A patch of protein rich in polar groups poses an awkward chemical problem: water already satisfies those groups, so a binder has to replace the hydrogen bonds it displaces. The patch here belongs to a helix-turn-helix transcriptional regulator from Klebsiella, and it mixes charged side chains, exposed loop backbone and a few greasy residues. The binder is a nanobody, numbered sequentially along its chain, as is the target. Every structure and outcome below is a computational prediction, not an assay result.

The target sequence: MNIKPSGELGKKLKSIRVSEGISQSVLSDLTGISISTIKKYESGIIEPGGVTLRRFTTHQSFKKYTLWLMSDETSEAAGQVAPRLNFDEGDTNEH

The starting nanobody: DVQLVESGGGLVQPGGSLRLSCAASESISSDSSRAWYRQGPGEQRELVAVILRSDNLHYADSVKGRFTISRDNAKNMVYLLMSNLRPEDTAVYYCNRDDKGPWGQGTQVTVSS

Computed backbone of the complex, before any changes:
Amino acid sequence: MNIKPSGELGKKLKSIRVSEGISQSVLSDLTGISISTIKKYESGIIEPGGVTLRRFTTHQSFKKYTLWLMSDETSEAAGQVAPRLNFDEGDTNEH
Amino acid sequence: DVQLVESGGGLVQPGGSLRLSCAASESISSDSSRAWYRQGPGEQRELVAVILRSDNLHYADSVKGRFTISRDNAKNMVYLLMSNLRPEDTAVYYCNRDDKGPWGQGTQVTVSS
């Protein structure tokens, strides 16, 4: 069993943030987590603890990701989704 | 360098309504959130409302139920519909889409009888 908890939850939190199109500063405003701490989570320097995870799993904007964040599962019937990271944005050069 | 220009402010009586607009100088994909902030006299700038890429909305407690943020991606516009305005809503209102400046000039909202 490979027990290397470096960065997996931080990458998931980053995926949630990026999928919603918000900066680390806006995420800090929404969650009350300092920008410095968010940067450390997303880079894998520290692992998010239970208090941080509760801020996301109880937040009105992010609680829809709870099942995915904690277990890699989704449930459309329960309104539980994974972050959408493959947007059709059209921000590539089209001209 | 995208410039954001706020408009739609003015003088309004308590209980009145205003719609603020935020125009972008260039076409912007919908890949970022859009937000409204405000700064009252002698106060720090505070987040008022944000619309996330998923169209999830967040509002400061002081404006919940009275303000509505929306966007029109075809026009590169973000709006803040303010209803049932109160004197404490008096502030300069700013829009922004990232954690970096520069901030625009803002649009003044004054709620006074």

In the starting model, the binder's CDR2 loop makes most of the contacts. Val50 and His58 rest on the target's Leu30, while Leu52, Arg53 and Ser54 gather around its Glu20. From CDR1, Ser33 hydrogen-bonds to the target's Gly21. Each candidate is built on the best design so far and compared with it, and mutations always refer to the binder.

Q: Is Ser30Arg with Arg53Leu and Asp99Asn an upgrade?

A: No, it is predicted to be a sidegrade. Position 30 makes no steady contact either way. Leu53 keeps the backbone hydrogen bond to the target's Glu20, trading contact with Ser19 and Phe87 for Gly21. In CDR3, Asn99 gains hydrogen bonds to the target's Ser25 backbone and Asp29, and the binder's Tyr37 and Leu47 also reach the target. These additions bring no net gain, so the starting design stays.

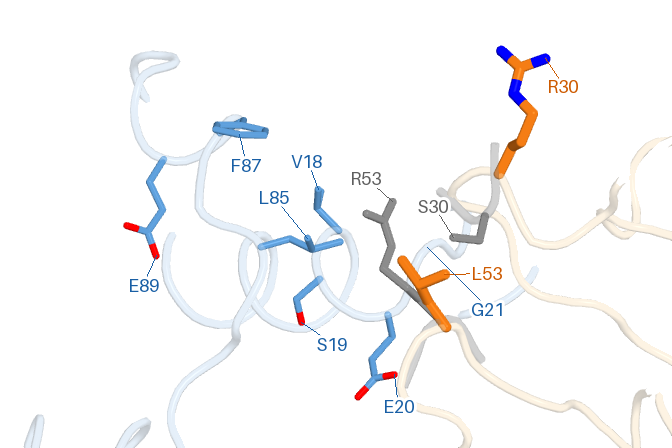
Arg53Leu and Ser30Arg with target Ser19, Glu20, Gly21 and Phe87, showing old side chains in gray, new ones in orange and target residues in blue. Only one of the repeated predictions is pictured each time, with dashes for its possible hydrogen bonds; only those that persist from model to model count as bonds in the text.

Q: Weaker or stronger: the binder with Ser54Trp and Asn56His?

A: Weaker, by prediction, with no reliable bound structure. Ser54 had hydrogen-bonded to the target's Glu20 and Lys64, and Asn56 to the backbone of Ser61. Bulky rings may fit poorly among these polar partners.

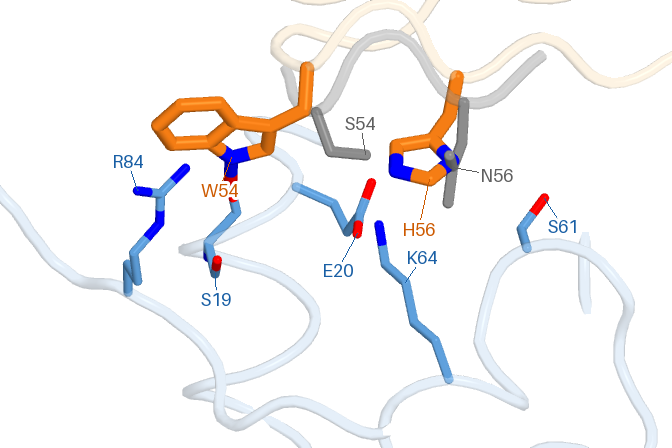
Ser54Trp and Asn56His beside target Glu20, Ser61 and Lys64.

Q: Are Val50Phe and Ser54Leu deleterious to binding?

A: Yes, they are predicted to be, and the model cannot place the binder with confidence. Phenylalanine may crowd the spot where Val50 meets the target's Leu30, and leucine has no hydroxyl to offer Glu20 or Lys64. Either could be responsible.

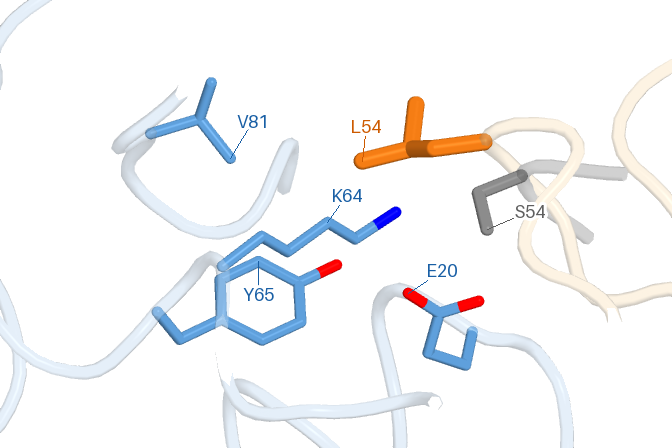
Ser54Leu near target Glu20 and Lys64.

Q: Could you say whether Ser33Arg with Asn56Gln is a favourable change?

A: The prediction is unfavourable, and the docking is uncertain. Both mutations lengthen a side chain that hydrogen-bonded to target backbone, Ser33 at Gly21 and Asn56 at Ser61. Such close approaches may leave little spare room.

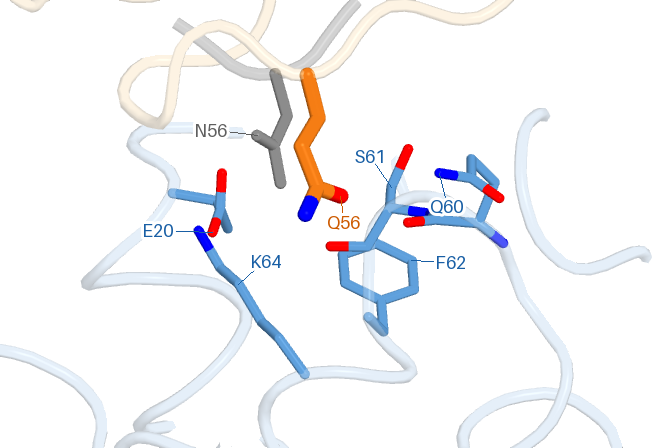
Asn56Gln near target Gln60, Ser61 and Phe62.

Q: What do Leu57Arg and His58Asn do to target engagement?

A: They are predicted to make it far stronger. Leu57 only grazed the target's Ser61, whereas Arg57 hydrogen-bonds to Gln60 through its own backbone. Asn58 keeps histidine's contact with Leu30 and adds a hydrogen bond to Ser61, although the binder's Asn56 loses its bond to that serine. The pair plausibly seats CDR2 better against this polar target loop, and both mutations carry forward.

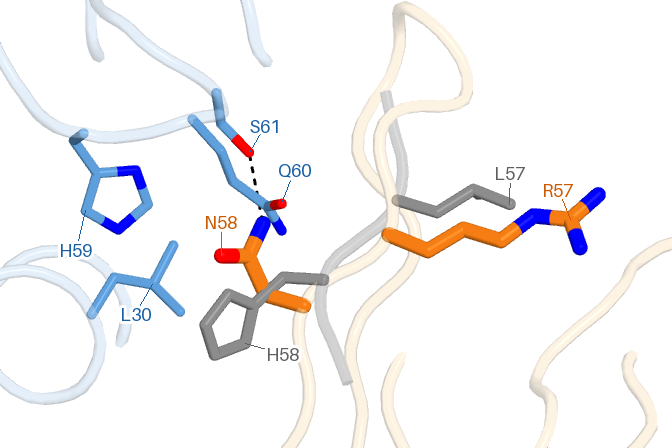
Leu57Arg and His58Asn with target Leu30, Gln60 and Ser61.

Q: Do Val50Thr, Leu52Glu and Asn58His make this a better binder?

A: No, a far worse one in the prediction, with no dependable pose. Threonine brings a polar group toward the target's Leu30, and glutamate puts a negative charge where Leu52 lay against Glu20. Position 58 also gives up the asparagine that bonded to Ser61. All three are plausible liabilities.

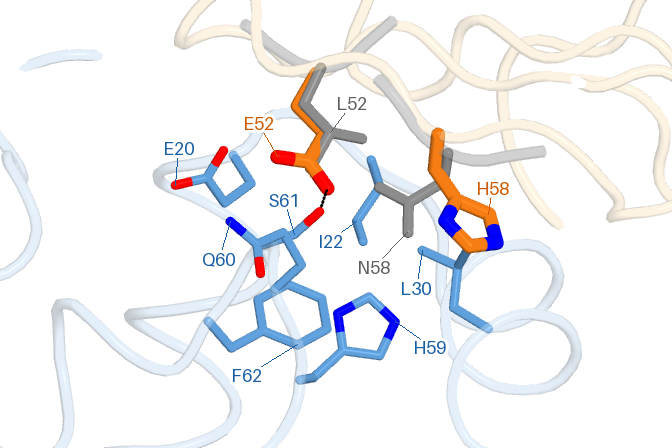
Leu52Glu and Asn58His near target Glu20, Leu30 and Ser61.

Q: Is Val50Ser with Ser54Gly an upgrade?

A: No, it is a large predicted downgrade, and no convincing complex emerges. Serine offers little of valine's greasy surface to the target's Leu30, and glycine has no side chain for Glu20 or Lys64. Going smaller here appears no more useful than going bigger.

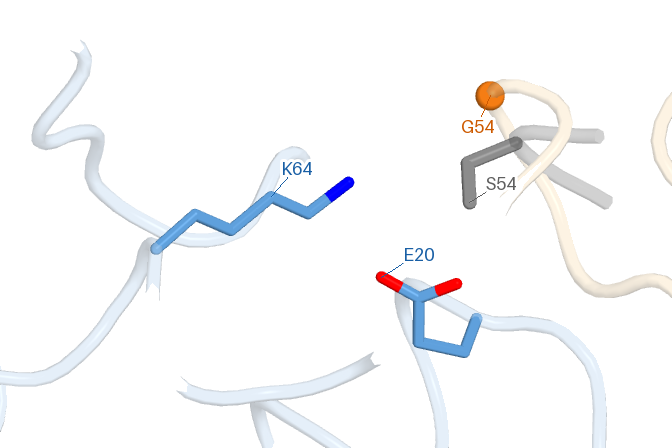
Ser54Gly beside target Glu20 and Lys64.

Q: Weaker or stronger: the binder with Ser32Thr and Val50Ala?

A: Weaker, according to the model. Position 32 only brushes the target's Gly21 before and after, but Ala50 loses valine's hold on Leu30. The binder's Leu52 picks up Leu30 and Phe62, while its Ser33 loses the backbone-to-backbone bond with Gly21. Trimming the valine may let the interface shift unhelpfully.

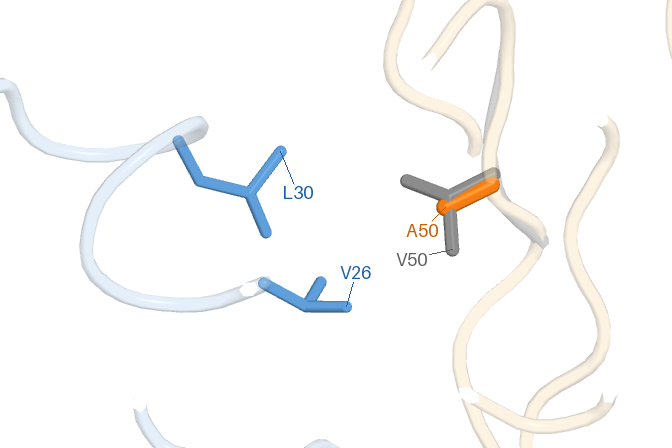
Val50Ala near target Val26 and Leu30.

Q: Are Ser32Leu and Asn58Gln deleterious to binding?

A: Yes, severely so in the prediction. Leu32 remains at the fringe of the target's Gly21. Gln58 keeps the Leu30 contact and the Ser61 hydrogen bond, and extends to touch His59 and bond with Gln60. The contacts do not explain this loss, a reminder that touching more of the target need not help.

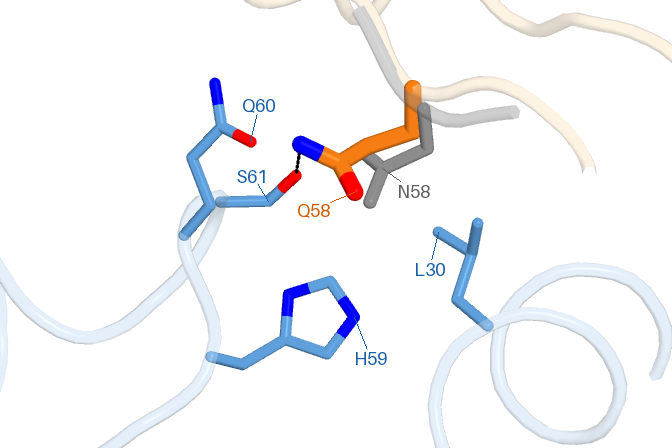
Asn58Gln with target Leu30, His59, Gln60 and Ser61.

Q: Would Asp31Glu, Leu52Tyr and Asn56Leu be favourable together?

A: No, they are computed to be highly unfavourable, leaving the binder's position unresolved. Asp31 had no steady partner, and glutamate retains its charge. Tyrosine may be too large where Leu52 met the target's Glu20, and leucine puts a purely greasy group by Ser61.

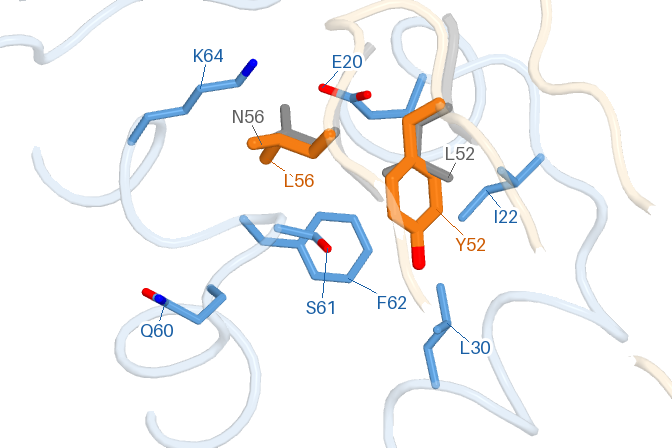
Leu52Tyr and Asn56Leu near target Glu20, Ile22 and Ser61.

Q: What should we expect for engagement from Ser32Tyr, Asn58Gln and Asp98Tyr?

A: Probably much weaker engagement, and there is no trustworthy structure to inspect. The tyrosines replace small residues that skimmed the target's Gly21 and Ser23. Gln58 features in a second heavy loss, which casts suspicion on its extra length, though position 32 changes both times too.

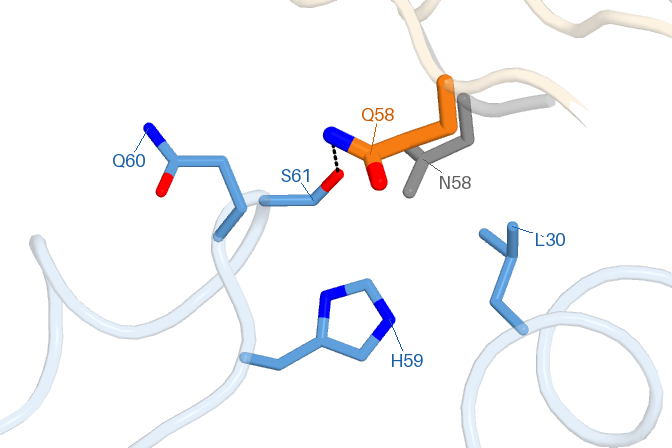
Asn58Gln alongside target Leu30, Gln60 and Ser61.

Q: Do Leu52Val, Arg53Lys and Asn56Phe make this a better binder?

A: No, it is predicted to be much worse, with no settled binding mode. The first two look conservative, but both alter residues lying against the target's Glu20. The third puts an aromatic ring where asparagine touched Ser61. The blame cannot be divided among them.

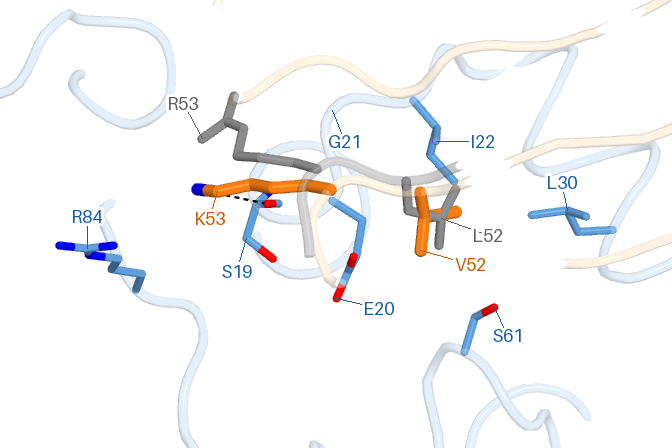
Leu52Val and Arg53Lys near target Ser19, Glu20 and Ile22.

Q: Is Asn56Ser with Asp98Asn an upgrade?

A: Yes, a predicted upgrade. Asn56 merely touched the target's Ser61, and the shorter Ser56 hydrogen-bonds to it. In CDR3, Asp98 hardly reached Ser23, but Asn98 nestles against Ile22 and Ser23 and bonds to the backbone of Gly21 and Ser23. An amide can donate hydrogen bonds to backbone carbonyls, which a carboxylate cannot, and that may be its advantage. Both mutations join the best design so far.

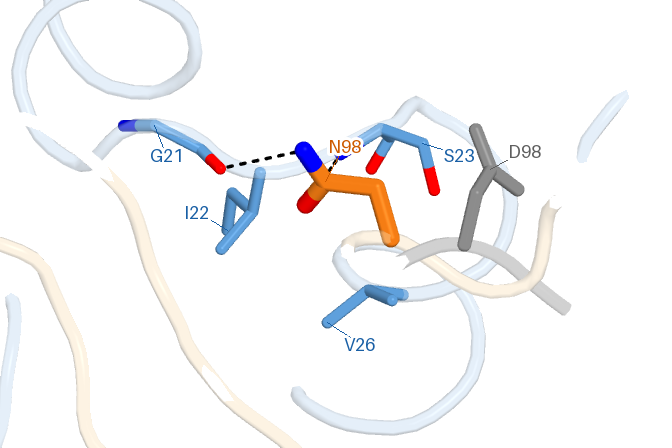
Asp98Asn with target Gly21, Ile22 and Ser23.

Q: Weaker or stronger: the binder with Ser56Arg and Arg57Gln?

A: Weaker, the model says. Arg56 still touches the target's Ser61 but loses serine's hydrogen bond, and Gln57 has no lasting contact where Arg57 bonded to Gln60. That bond used the binder's backbone, so side-chain changes seem able to shift how the loop sits.

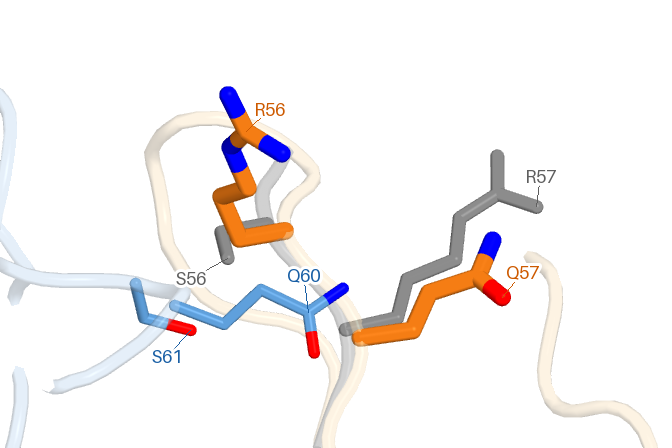
Ser56Arg and Arg57Gln beside target Gln60 and Ser61.

Q: Are Ser56Leu and Asn98Phe deleterious to binding?

A: Yes, the predicted damage is large, and the complex becomes uncertain. Neither new side chain can make the hydrogen bonds that Ser56 offered the target's Ser61, or that Asn98 offered the backbone of Gly21 and Ser23. Covering such groups without bonding to them is likely to be costly.

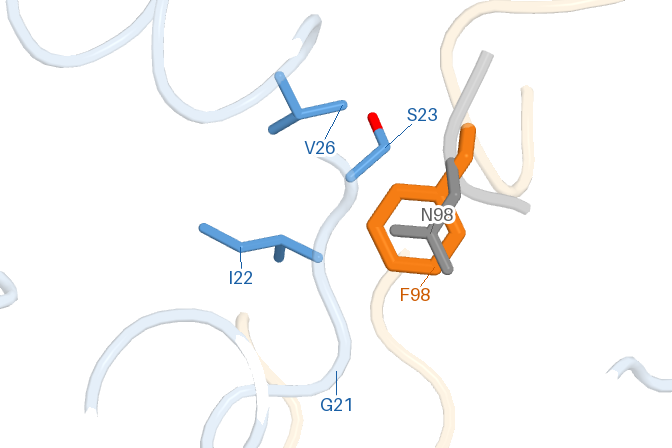
Asn98Phe near target Gly21, Ile22, Ser23 and Val26.

Q: Could you say whether Arg53Gly with Ser56Phe is favourable?

A: It is modelled as very unfavourable, without a credible docked arrangement. Glycine removes the side chain that lay against the target's Glu20 and Phe87 and bonded to the Ser19 backbone, and it may loosen CDR2. Phenylalanine again brings bulk next to Ser61.

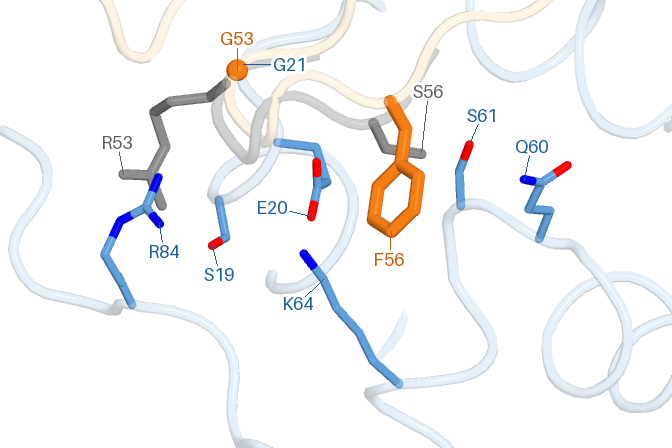
Arg53Gly and Ser56Phe near target Ser19, Glu20 and Ser61.

Q: What is the consequence of Ser33Asn and Ser56Asn for engagement?

A: Probably far weaker engagement. Asn33 hydrogen-bonds to the target's Gly21 backbone just as serine did, while Asn56 touches Ser61 without bonding to it. That lost bond may contribute, as may extra bulk at 33, but the contacts alone hardly account for so large a drop.

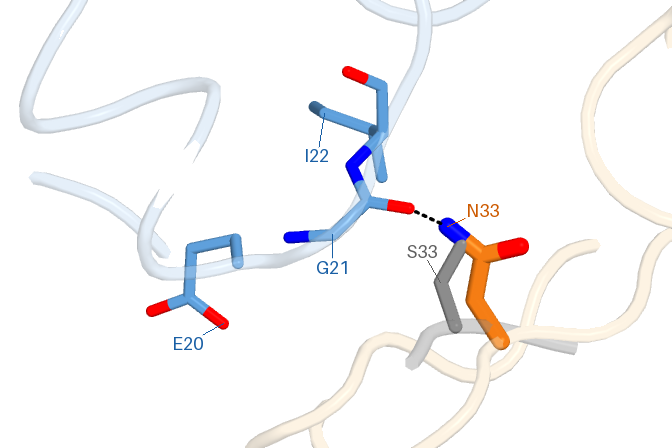
Ser33Asn with target Glu20, Gly21 and Ile22.

Q: Do Asp31Arg, Ser33Ala and Arg53Leu make this a better binder?

A: Yes, they are predicted to. Asp31 sat near the like-charged Glu89 of the target, and Arg31 removes that pairing and lies against Phe87. Ala33 bonds to Gly21 backbone to backbone, needing no hydroxyl. Leu53 gives up Ser19 and Phe87 but keeps its backbone bond to Glu20 and touches Gly21, while the binder's Asn98 gains contact with Val26. Charge relief is a plausible contributor, though no mutation is isolated, and Arg53Leu also appeared in the first candidate's tie. All three are kept.

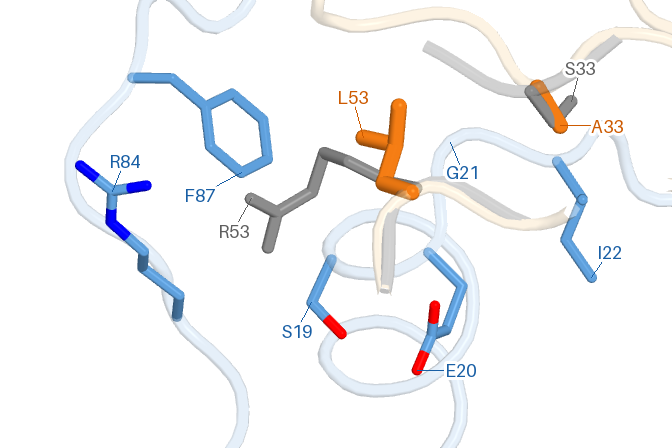
Arg53Leu and Ser33Ala with target Glu20, Gly21 and Phe87.

That last candidate is the best design overall, with a confidently modelled interface and far better predicted binding than the start. It carries Asp31Arg, Ser33Ala, Arg53Leu, Asn56Ser, Leu57Arg, His58Asn and Asp98Asn.

The final nanobody: DVQLVESGGGLVQPGGSLRLSCAASESISSRSARAWYRQGPGEQRELVAVILLSDSRNYADSVKGRFTISRDNAKNMVYLLMSNLRPEDTAVYYCNRNDKGPWGQGTQVTVSS

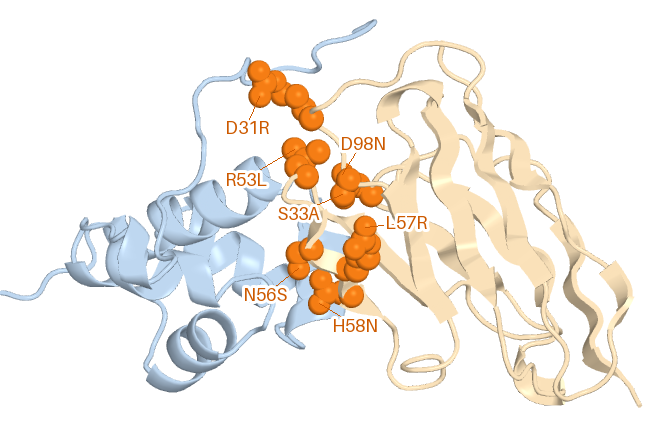
The whole final complex, with the target pale blue, the binder pale orange and side chains that differ from the start as orange spheres.

So what does this target want? The predictions favor a close polar fit around a modest greasy contact, with the caution that every candidate changes several residues at once. In CDR2, they favor Val50 against the target's Leu30, Leu52 against Glu20, and the small hydroxyl of Ser54 for Glu20 and Lys64. Position 53 bonds to Glu20 through its backbone and accommodates leucine or arginine. Ser56, Arg57 and Asn58 together hold the target's Gln60 and Ser61.

Outside CDR2, the predictions favor serine or alanine at 33 beside the target's Gly21, a neutral amide at 98 for the backbone from Gly21 to Ser23, and arginine over an acid at 31, near Phe87 and Glu89. They argue against aromatic or greasy replacements at 54, 56 and 98, longer side chains at 33 and 58, and trading away Val50 or Leu52.